Client: My target is papillomavirus protein E6: MEFISPIIVGNYDFLGIVFQPAPVTIKDMFCKALSLFSMAGVSPTSVDEYCKTFDVSFFNVKIPCLFCNFDLSLVDLAGFVNKGLSLVWRGNKCFACCIKCLKLSAKFERENFMRCTVSGEALEYLLKEPLSQIIIRCLYCYKRLDFIEKIDCCYAELPFCLIRCHWRNCCRLCRFENERSRT

My starting minibinder is: NKKEEEKKRAKEAIKEFKEKLKELEKMEPSEEVKEKREIAKDFIEALEKGAYPTKDFINEIRKLVN

Here is the predicted structure of the unmutated complex.
Amino acid sequence: MEFISPIIVGNYDFLGIVFQPAPVTIKDMFCKALSLFSMAGVSPTSVDEYCKTFDVSFFNVKIPCLFCNFDLSLVDLAGFVNKGLSLVWRGNKCFACCIKCLKLSAKFERENFMRCTVSGEALEYLLKEPLSQIIIRCLYCYKRLDFIEKIDCCYAELPFCLIRCHWRNCCRLCRFENERSRT
Amino acid sequence: NKKEEEKKRAKEAIKEFKEKLKELEKMEPSEEVKEKREIAKDFIEALEKGAYPTKDFINEIRKLVN
Repeated sequence: MEFISPIIVGNYDFLGIVFQPAPVTIKDMFCKALSLFSMAGVSPTSVDEYCKTFDVSFFNVKIPCLFCNFDLSLVDLAGFVNKGLSLVWRGNKCFACCIKCLKLSAKFERENFMRCTVSGEALEYLLKEPLSQIIIRCLYCYKRLDFIEKIDCCYAELPFCLIRCHWRNCCRLCRFENERSRT
Repeated sequence: NKKEEEKKRAKEAIKEFKEKLKELEKMEPSEEVKEKREIAKDFIEALEKGAYPTKDFINEIRKLVN
């Protein structure tokens, strides 16, 4: 008997995408990754804003991981910022996500919520947007891909994956790490 | 192999949803029927453009158009 890990599902979205109502069209399903909502003007959504709001040095920040409840290490916190992720607030409690829980969450999602794959050309056609304007995060670590990372995926013929309502591919670092682990 | 399975699945989905679209086009217009026609049309377009849906996603769309 296998059990579903409790660390994956919640109403919050560290990707800066708020919970949305059920889609009405296929284009809504394909385009929901472009929606972004935060609690503007009340609670900080970035670590930088958090530090300014609470007058705390980045090196002294104590923010727990939403999934494992341990405070993020400096490496975890730097990784969270580098990946372009947003803080989650539950009442007055602030949460982020450590690198380990991010990777476990990404693994669970790609294994259980894959919907389809497309080429980069097909993606631009279906979304009616240039690749530079399409938000794409990493399949493995959730890092928001920069434009060059997206182009590298096209050149390498890596398909873009629709997981839940979000488009994913592979960031430069995770490609390198995956290739190293094979040797 | 897995890639051939994906291609076969996509071709079968195209056929299935084109038949469903024809059925929907014969029905009395309503907001519900109009939405189902748009869903079917968009899904067919995606399949023809080279989207490779999973079995679960096809089932999701099937429920939306029925």

How does it sit?

Consultant: Every structure and outcome here is a computational prediction, not a laboratory measurement. On the binder's second helix, Asp42 lies against the target's Ile26 and Lys27, Phe43 against Ile26, and Ala46 against Phe30 and Leu126. Glu45 hydrogen-bonds to the target's Tyr125, which Lys49 also touches. In the following loop, Tyr52 and Thr54 make backbone hydrogen bonds with the target's Thr117 and Arg115. On the third helix, Phe57 covers the target's Met29, Phe30, Arg115 and Cys116, Glu60 forms a salt bridge with Arg115, and Ile61 meets Ile26.

Client: I need something at least as good as this working design. Does D42Y/F43I/E60L clear that bar?

Consultant: No, it is predicted to fall far short, with no reliable placement on the target. The swaps alter two side chains resting on the target's Ile26 and remove the charge paired with its Arg115. Any of them could be responsible.

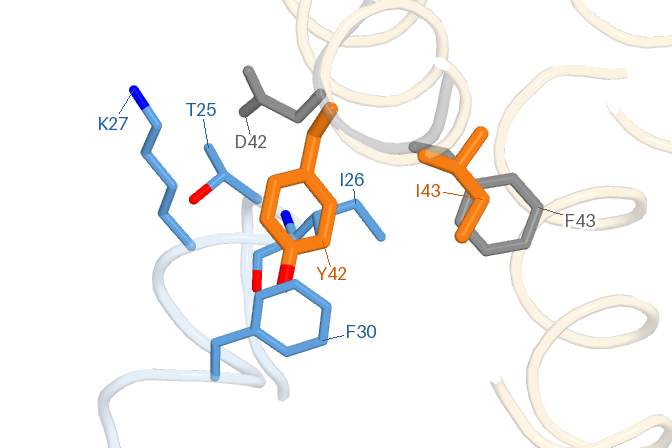
D42Y and F43I overlaid on the earlier pose near the target's Ile26 and Lys27, with old side chains gray, new ones orange and target residues blue. Each close-up shows one of several predicted models, with close polar atoms joined by dashes; a bond that most other predictions lack is treated as absent in the text.

Client: Can I order G50T/Y52W/F57L without worrying about losing binding?

Consultant: No, predicted binding drops sharply, and the mutant's pose is uncertain. Leucine offers less surface than the binder's Phe57, and threonine may strain the loop at Gly50, but neither effect can be separated from Y52W.

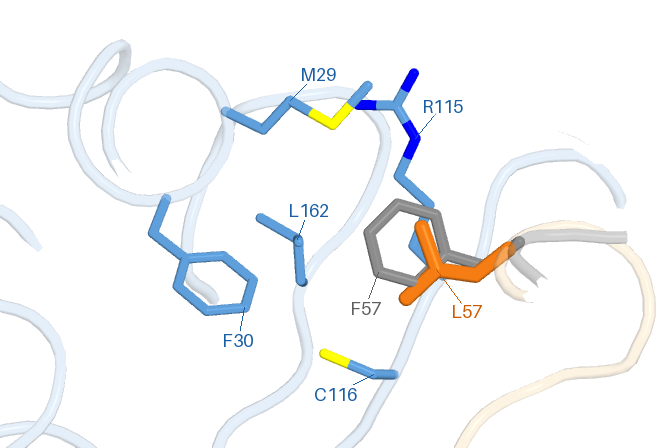
F57L overlaid on the earlier pose, with the target's Met29, Phe30, Arg115 and Cys116.

Client: Does D42E/A51M/V65I favour or disfavour binding?

Consultant: It strongly favours predicted binding, and becomes the working design. The binder's Glu42, longer than aspartate, hydrogen-bonds to the backbone of the target's Ile26 and Lys27. Where Ala51 only grazes the target, Met51 settles against its Phe30, Cys116 and Val118, a greasy patch suited to a flexible nonpolar chain. Position 65 makes no lasting contact either way, so I suspect the other two swaps, though neither is isolated.

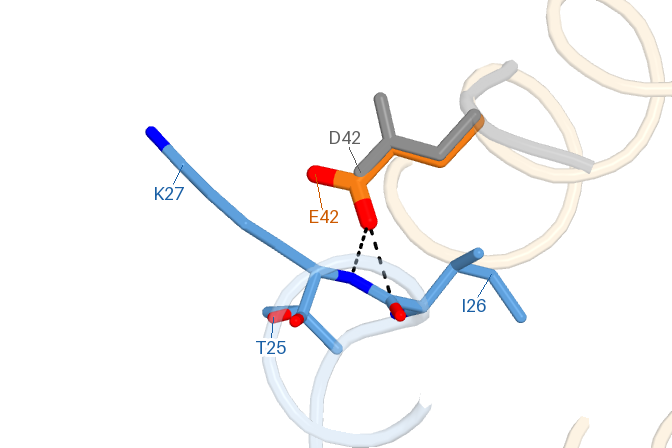
D42E beside the target's Thr25, Ile26 and Lys27.

Client: Will the target be held less tightly after E42A/K49E/E60F?

Consultant: Yes, much less tightly by prediction, and the binder shifts. Its Ala42 cannot make glutamate's hydrogen bonds, and Phe60 merely brushes the target's Arg115 in place of a salt bridge. Glu49 touches the target's Leu126 as well as Tyr125, which apparently does not compensate.

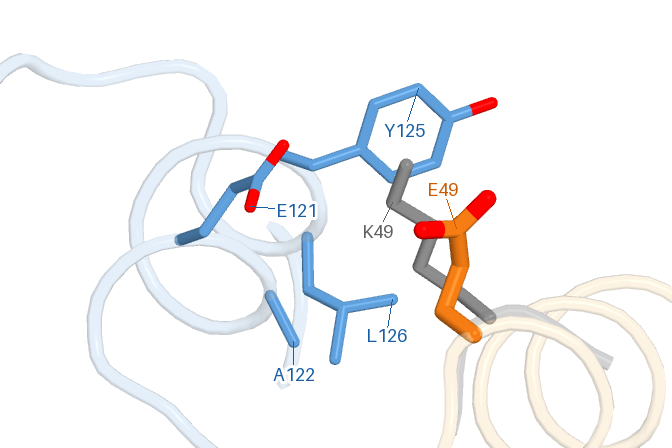
K49E near the target's Glu121, Ala122, Tyr125 and Leu126.

Client: If F43L/Y52F were built, would it beat the working design?

Consultant: Probably not; it is predicted to fall short. The binder's Leu43 hardly reaches the target's Ile26, which phenylalanine packs against. Phe52 keeps the backbone hydrogen bond to the target's Thr117, so lost packing at 43 is the likelier cause.

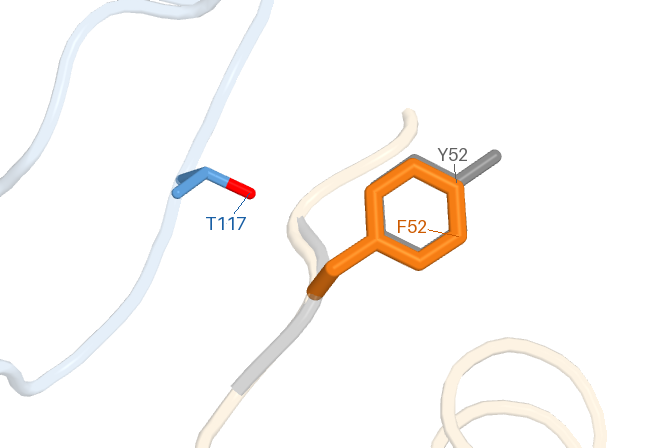
Y52F beside the target's Thr117.

Client: Does E45N/T54S at least match the working design?

Consultant: No, it is predicted to be far weaker. The binder's shorter Asn45 loses the hydrogen bond to the target's Tyr125. Ser54 keeps threonine's hydrogen bonds but, lacking its methyl group, no longer packs against the target's Met114 and Arg115. Both losses may count.

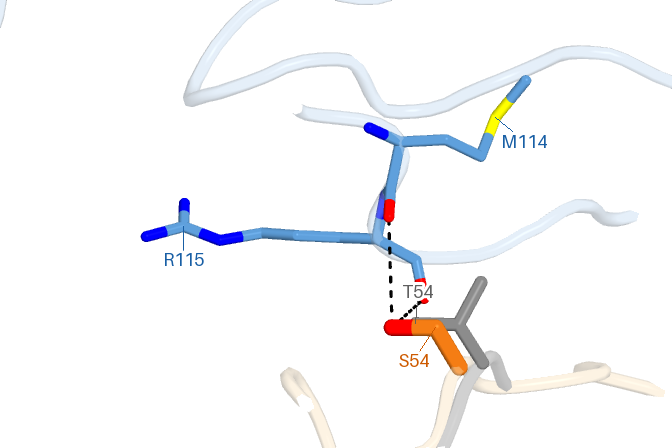
T54S with the target's Met114 and Arg115.

Client: Is E45F/I61D safe to order?

Consultant: No, expect a large loss of binding; no dependable pose emerges. Phenylalanine cannot reproduce the hydrogen bond from the binder's Glu45 to the target's Tyr125. Aspartate puts a charge where Ile61 meets the target's nonpolar Ile26 and Met29, which is plausibly costly too.

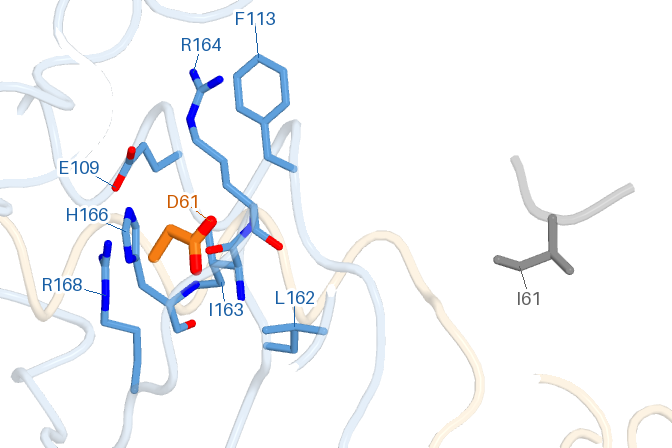
I61D overlaid on the earlier pose, with target residues including Phe113, Leu162 and Arg164.

Client: Would G50S/F57W help or hinder binding?

Consultant: It is predicted to hinder it greatly, leaving the placement unresolved. Tryptophan may crowd the binder's Phe57 site against the target's Met29, Arg115 and Cys116. This is also another Gly50 replacement without a clear pose, hinting that the loop needs glycine's backbone freedom.

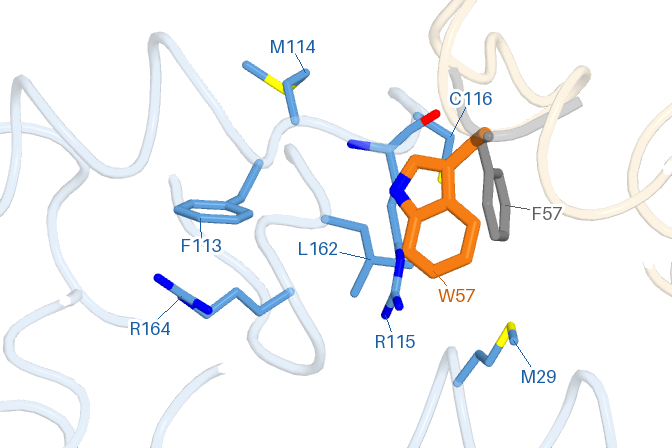
F57W overlaid on the earlier pose, near the target's Met29, Arg115 and Cys116.

Client: Does the grip loosen with I39V/T54V?

Consultant: Yes, considerably in the prediction, and the pose moves. Shortening the binder's Ile39 breaks its contact with the target's Ile26. Val54 keeps the packing and the backbone-to-backbone bond but lacks the hydroxyl that bonds to the backbone of the target's Met114 and Arg115. Together with the serine mutant, this suggests threonine serves through both its hydroxyl and its methyl.

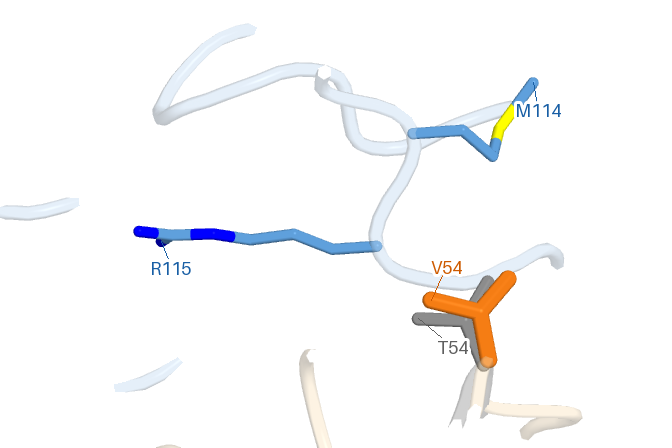
T54V against the target's Met114 and Arg115.

Client: Would K49Q/D56A, once made, outdo the working design?

Consultant: Most likely, yes. Predicted binding improves, and this mutant becomes the working design. The binder's Gln49 rests on the target's Tyr125 just as lysine does, and position 56 has no persistent contact before or after. Elsewhere, Glu42 gains packing and a salt bridge with the target's Lys27. Contacts at the swapped positions do not explain the gain.

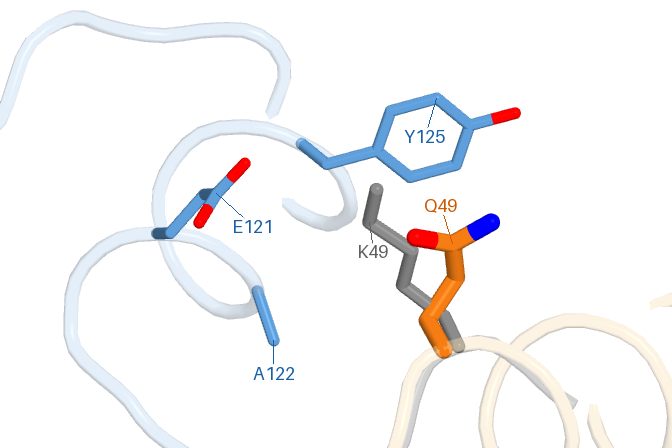
K49Q beside the target's Glu121, Ala122 and Tyr125.

Client: Does A46L/E60D reach the standard of the working design?

Consultant: No, it is predicted to land far below, without a trustworthy pose. The binder's Ala46 sits against the target's Phe30 and Leu126, where leucine may not fit. Asp60 keeps the negative charge but may be too short to pair well with the target's Arg115.

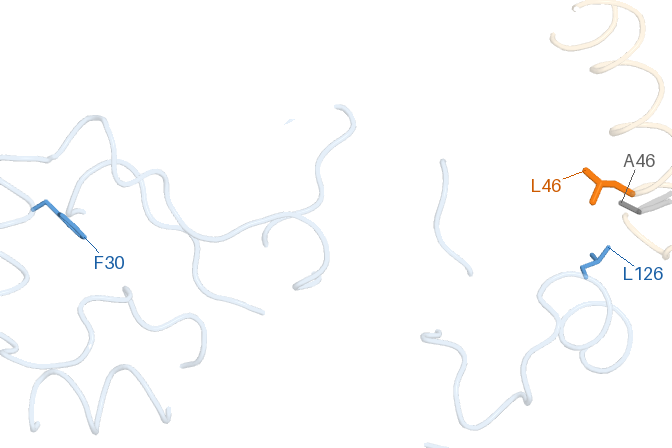
A46L overlaid on the earlier pose, facing the target's Phe30 and Leu126.

Client: Could I order K11R/Y52Q/L64Q without sacrificing binding?

Consultant: Yes, predicted binding holds about steady, though the working design stays. The binder's Gln52 preserves the backbone bond to the target's Thr117, so a ring seems unnecessary there. Position 11 makes no stable contact, and Gln64, like leucine, only skims the target. Glu42 loses its salt bridge to the target's Lys27 at no evident cost.

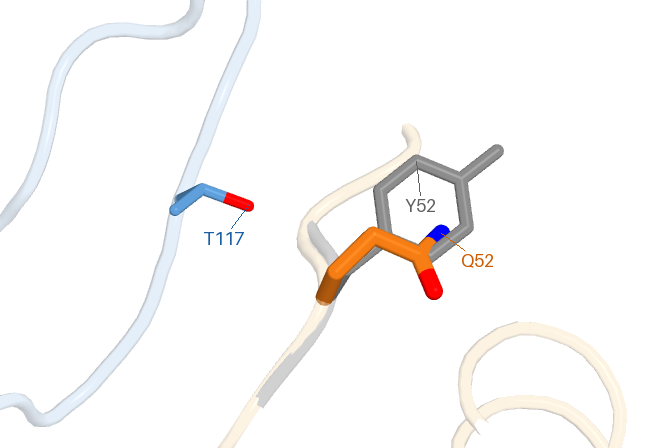
Y52Q next to the target's Thr117.

Client: Which way does E5R/I58V/L64Q push binding?

Consultant: Neither way appreciably, according to the prediction, so nothing is carried forward. The binder's positions 5 and 58 stay out of regular contact, and 64 brushes the target's Met29 with either side chain. The salt bridge from Glu42 disappears again.

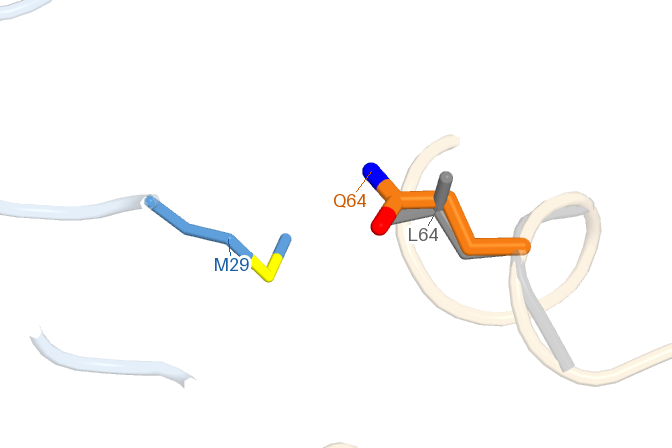
L64Q near the target's Met29.

Client: Will binding be weaker after K34L/F57W/I61V?

Consultant: Yes, it is predicted to weaken. The binder's Trp57 keeps the target's Met29 and Arg115 but loses Cys116, while Val61 keeps Ile26 but loses Met29. Position 34 stays off the interface, and the Glu42 salt bridge is absent. Poorer fit at 57 or 61 is the likely cause. Since tryptophan permits a pose here, suspicion grows around Gly50 in G50S/F57W, although the backgrounds differ.

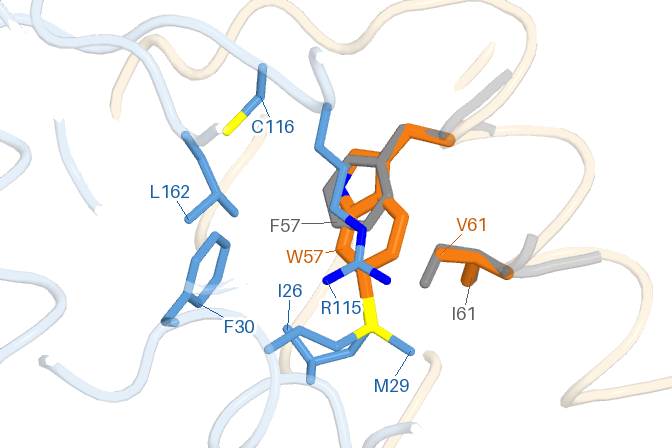
F57W and I61V with the target's Ile26, Met29, Arg115 and Cys116.

Client: Supposing K26A/K34L were built, would it bind better than the working design?

Consultant: Probably not; they are predicted to be about even, so the working design stands. Neither of these binder positions engages the target before or after. The salt bridge between Glu42 and the target's Lys27 vanishes once more, suggesting it is fragile and contributes little.

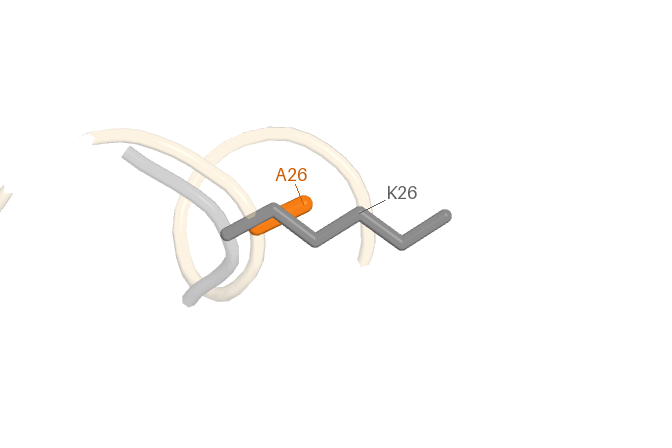
K26A on the binder, with no target residue close enough to be drawn.

Client: Is A46R/I61Q at least as good as the working design?

Consultant: No, it is predicted to be far worse. The binder's Arg46 reaches the target's Ile26 and hydrogen-bonds to the backbone of Leu126, but leaves Phe30. Gln61 gives up isoleucine's packing on Ile26 and Met29. Although Gln49 and Met51 gain contacts, Ile39 and Phe43 lose the target's Ile26, and Glu45 loses its bond to Tyr125. Arginine's bulk may pry the helix away, and glutamine probably suits the nonpolar surface poorly.

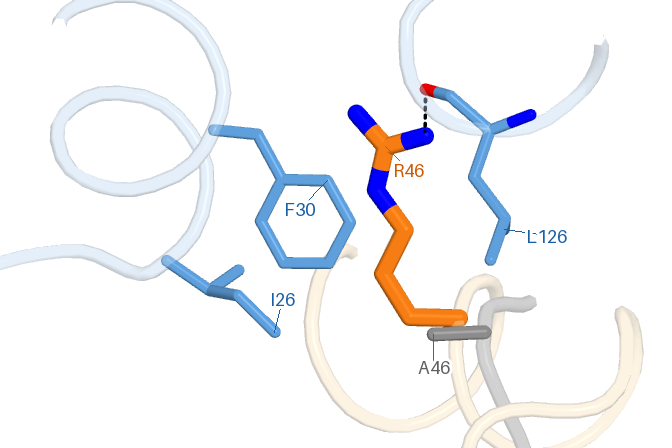
A46R among the target's Ile26, Phe30 and Leu126.

Client: Which design comes out best overall?

Consultant: The one carrying D42E/K49Q/A51M/D56A/V65I, predicted to bind far better than the start, with a confidently modelled interface: NKKEEEKKRAKEAIKEFKEKLKELEKMEPSEEVKEKREIAKEFIEALEQGMYPTKAFINEIRKLIN

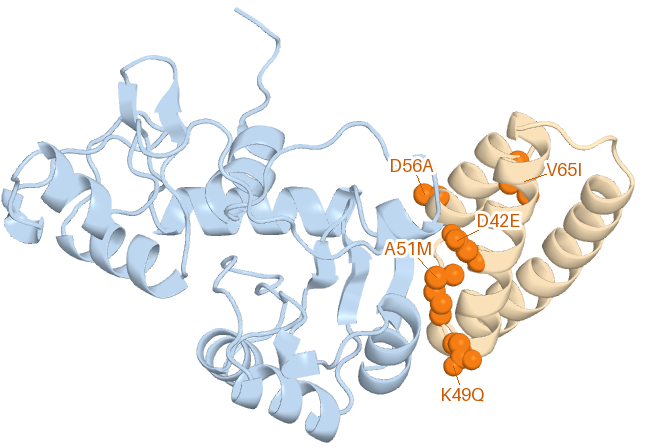
The whole final complex, target pale blue and binder pale orange, with side chains that differ from the start as orange spheres.

Client: So what does this target want from a binder?

Consultant: The predictions favour nonpolar cover for the target's Ile26, Met29, Phe30, Cys116 and Val118, supplied by the binder's Ile39, Phe43, Met51, Phe57 and Ile61, with a small alanine at 46. Around that, they favour binder glutamates at 42 for the backbone of the target's Ile26 and Lys27, at 45 for Tyr125, and at 60 for Arg115. Gln49 suits the contact with Tyr125. The binder's loop does best with Gly50 and Thr54, while 52 appears to contribute through its backbone and 64 tolerates a polar residue.

Because the swaps come in groups, each preference is an inference. The predictions argue against enlarging 46 or replacing Gly50, against tryptophan or leucine at 57, against shrinking the nonpolar contacts or making them polar, and against shortening or removing those glutamates.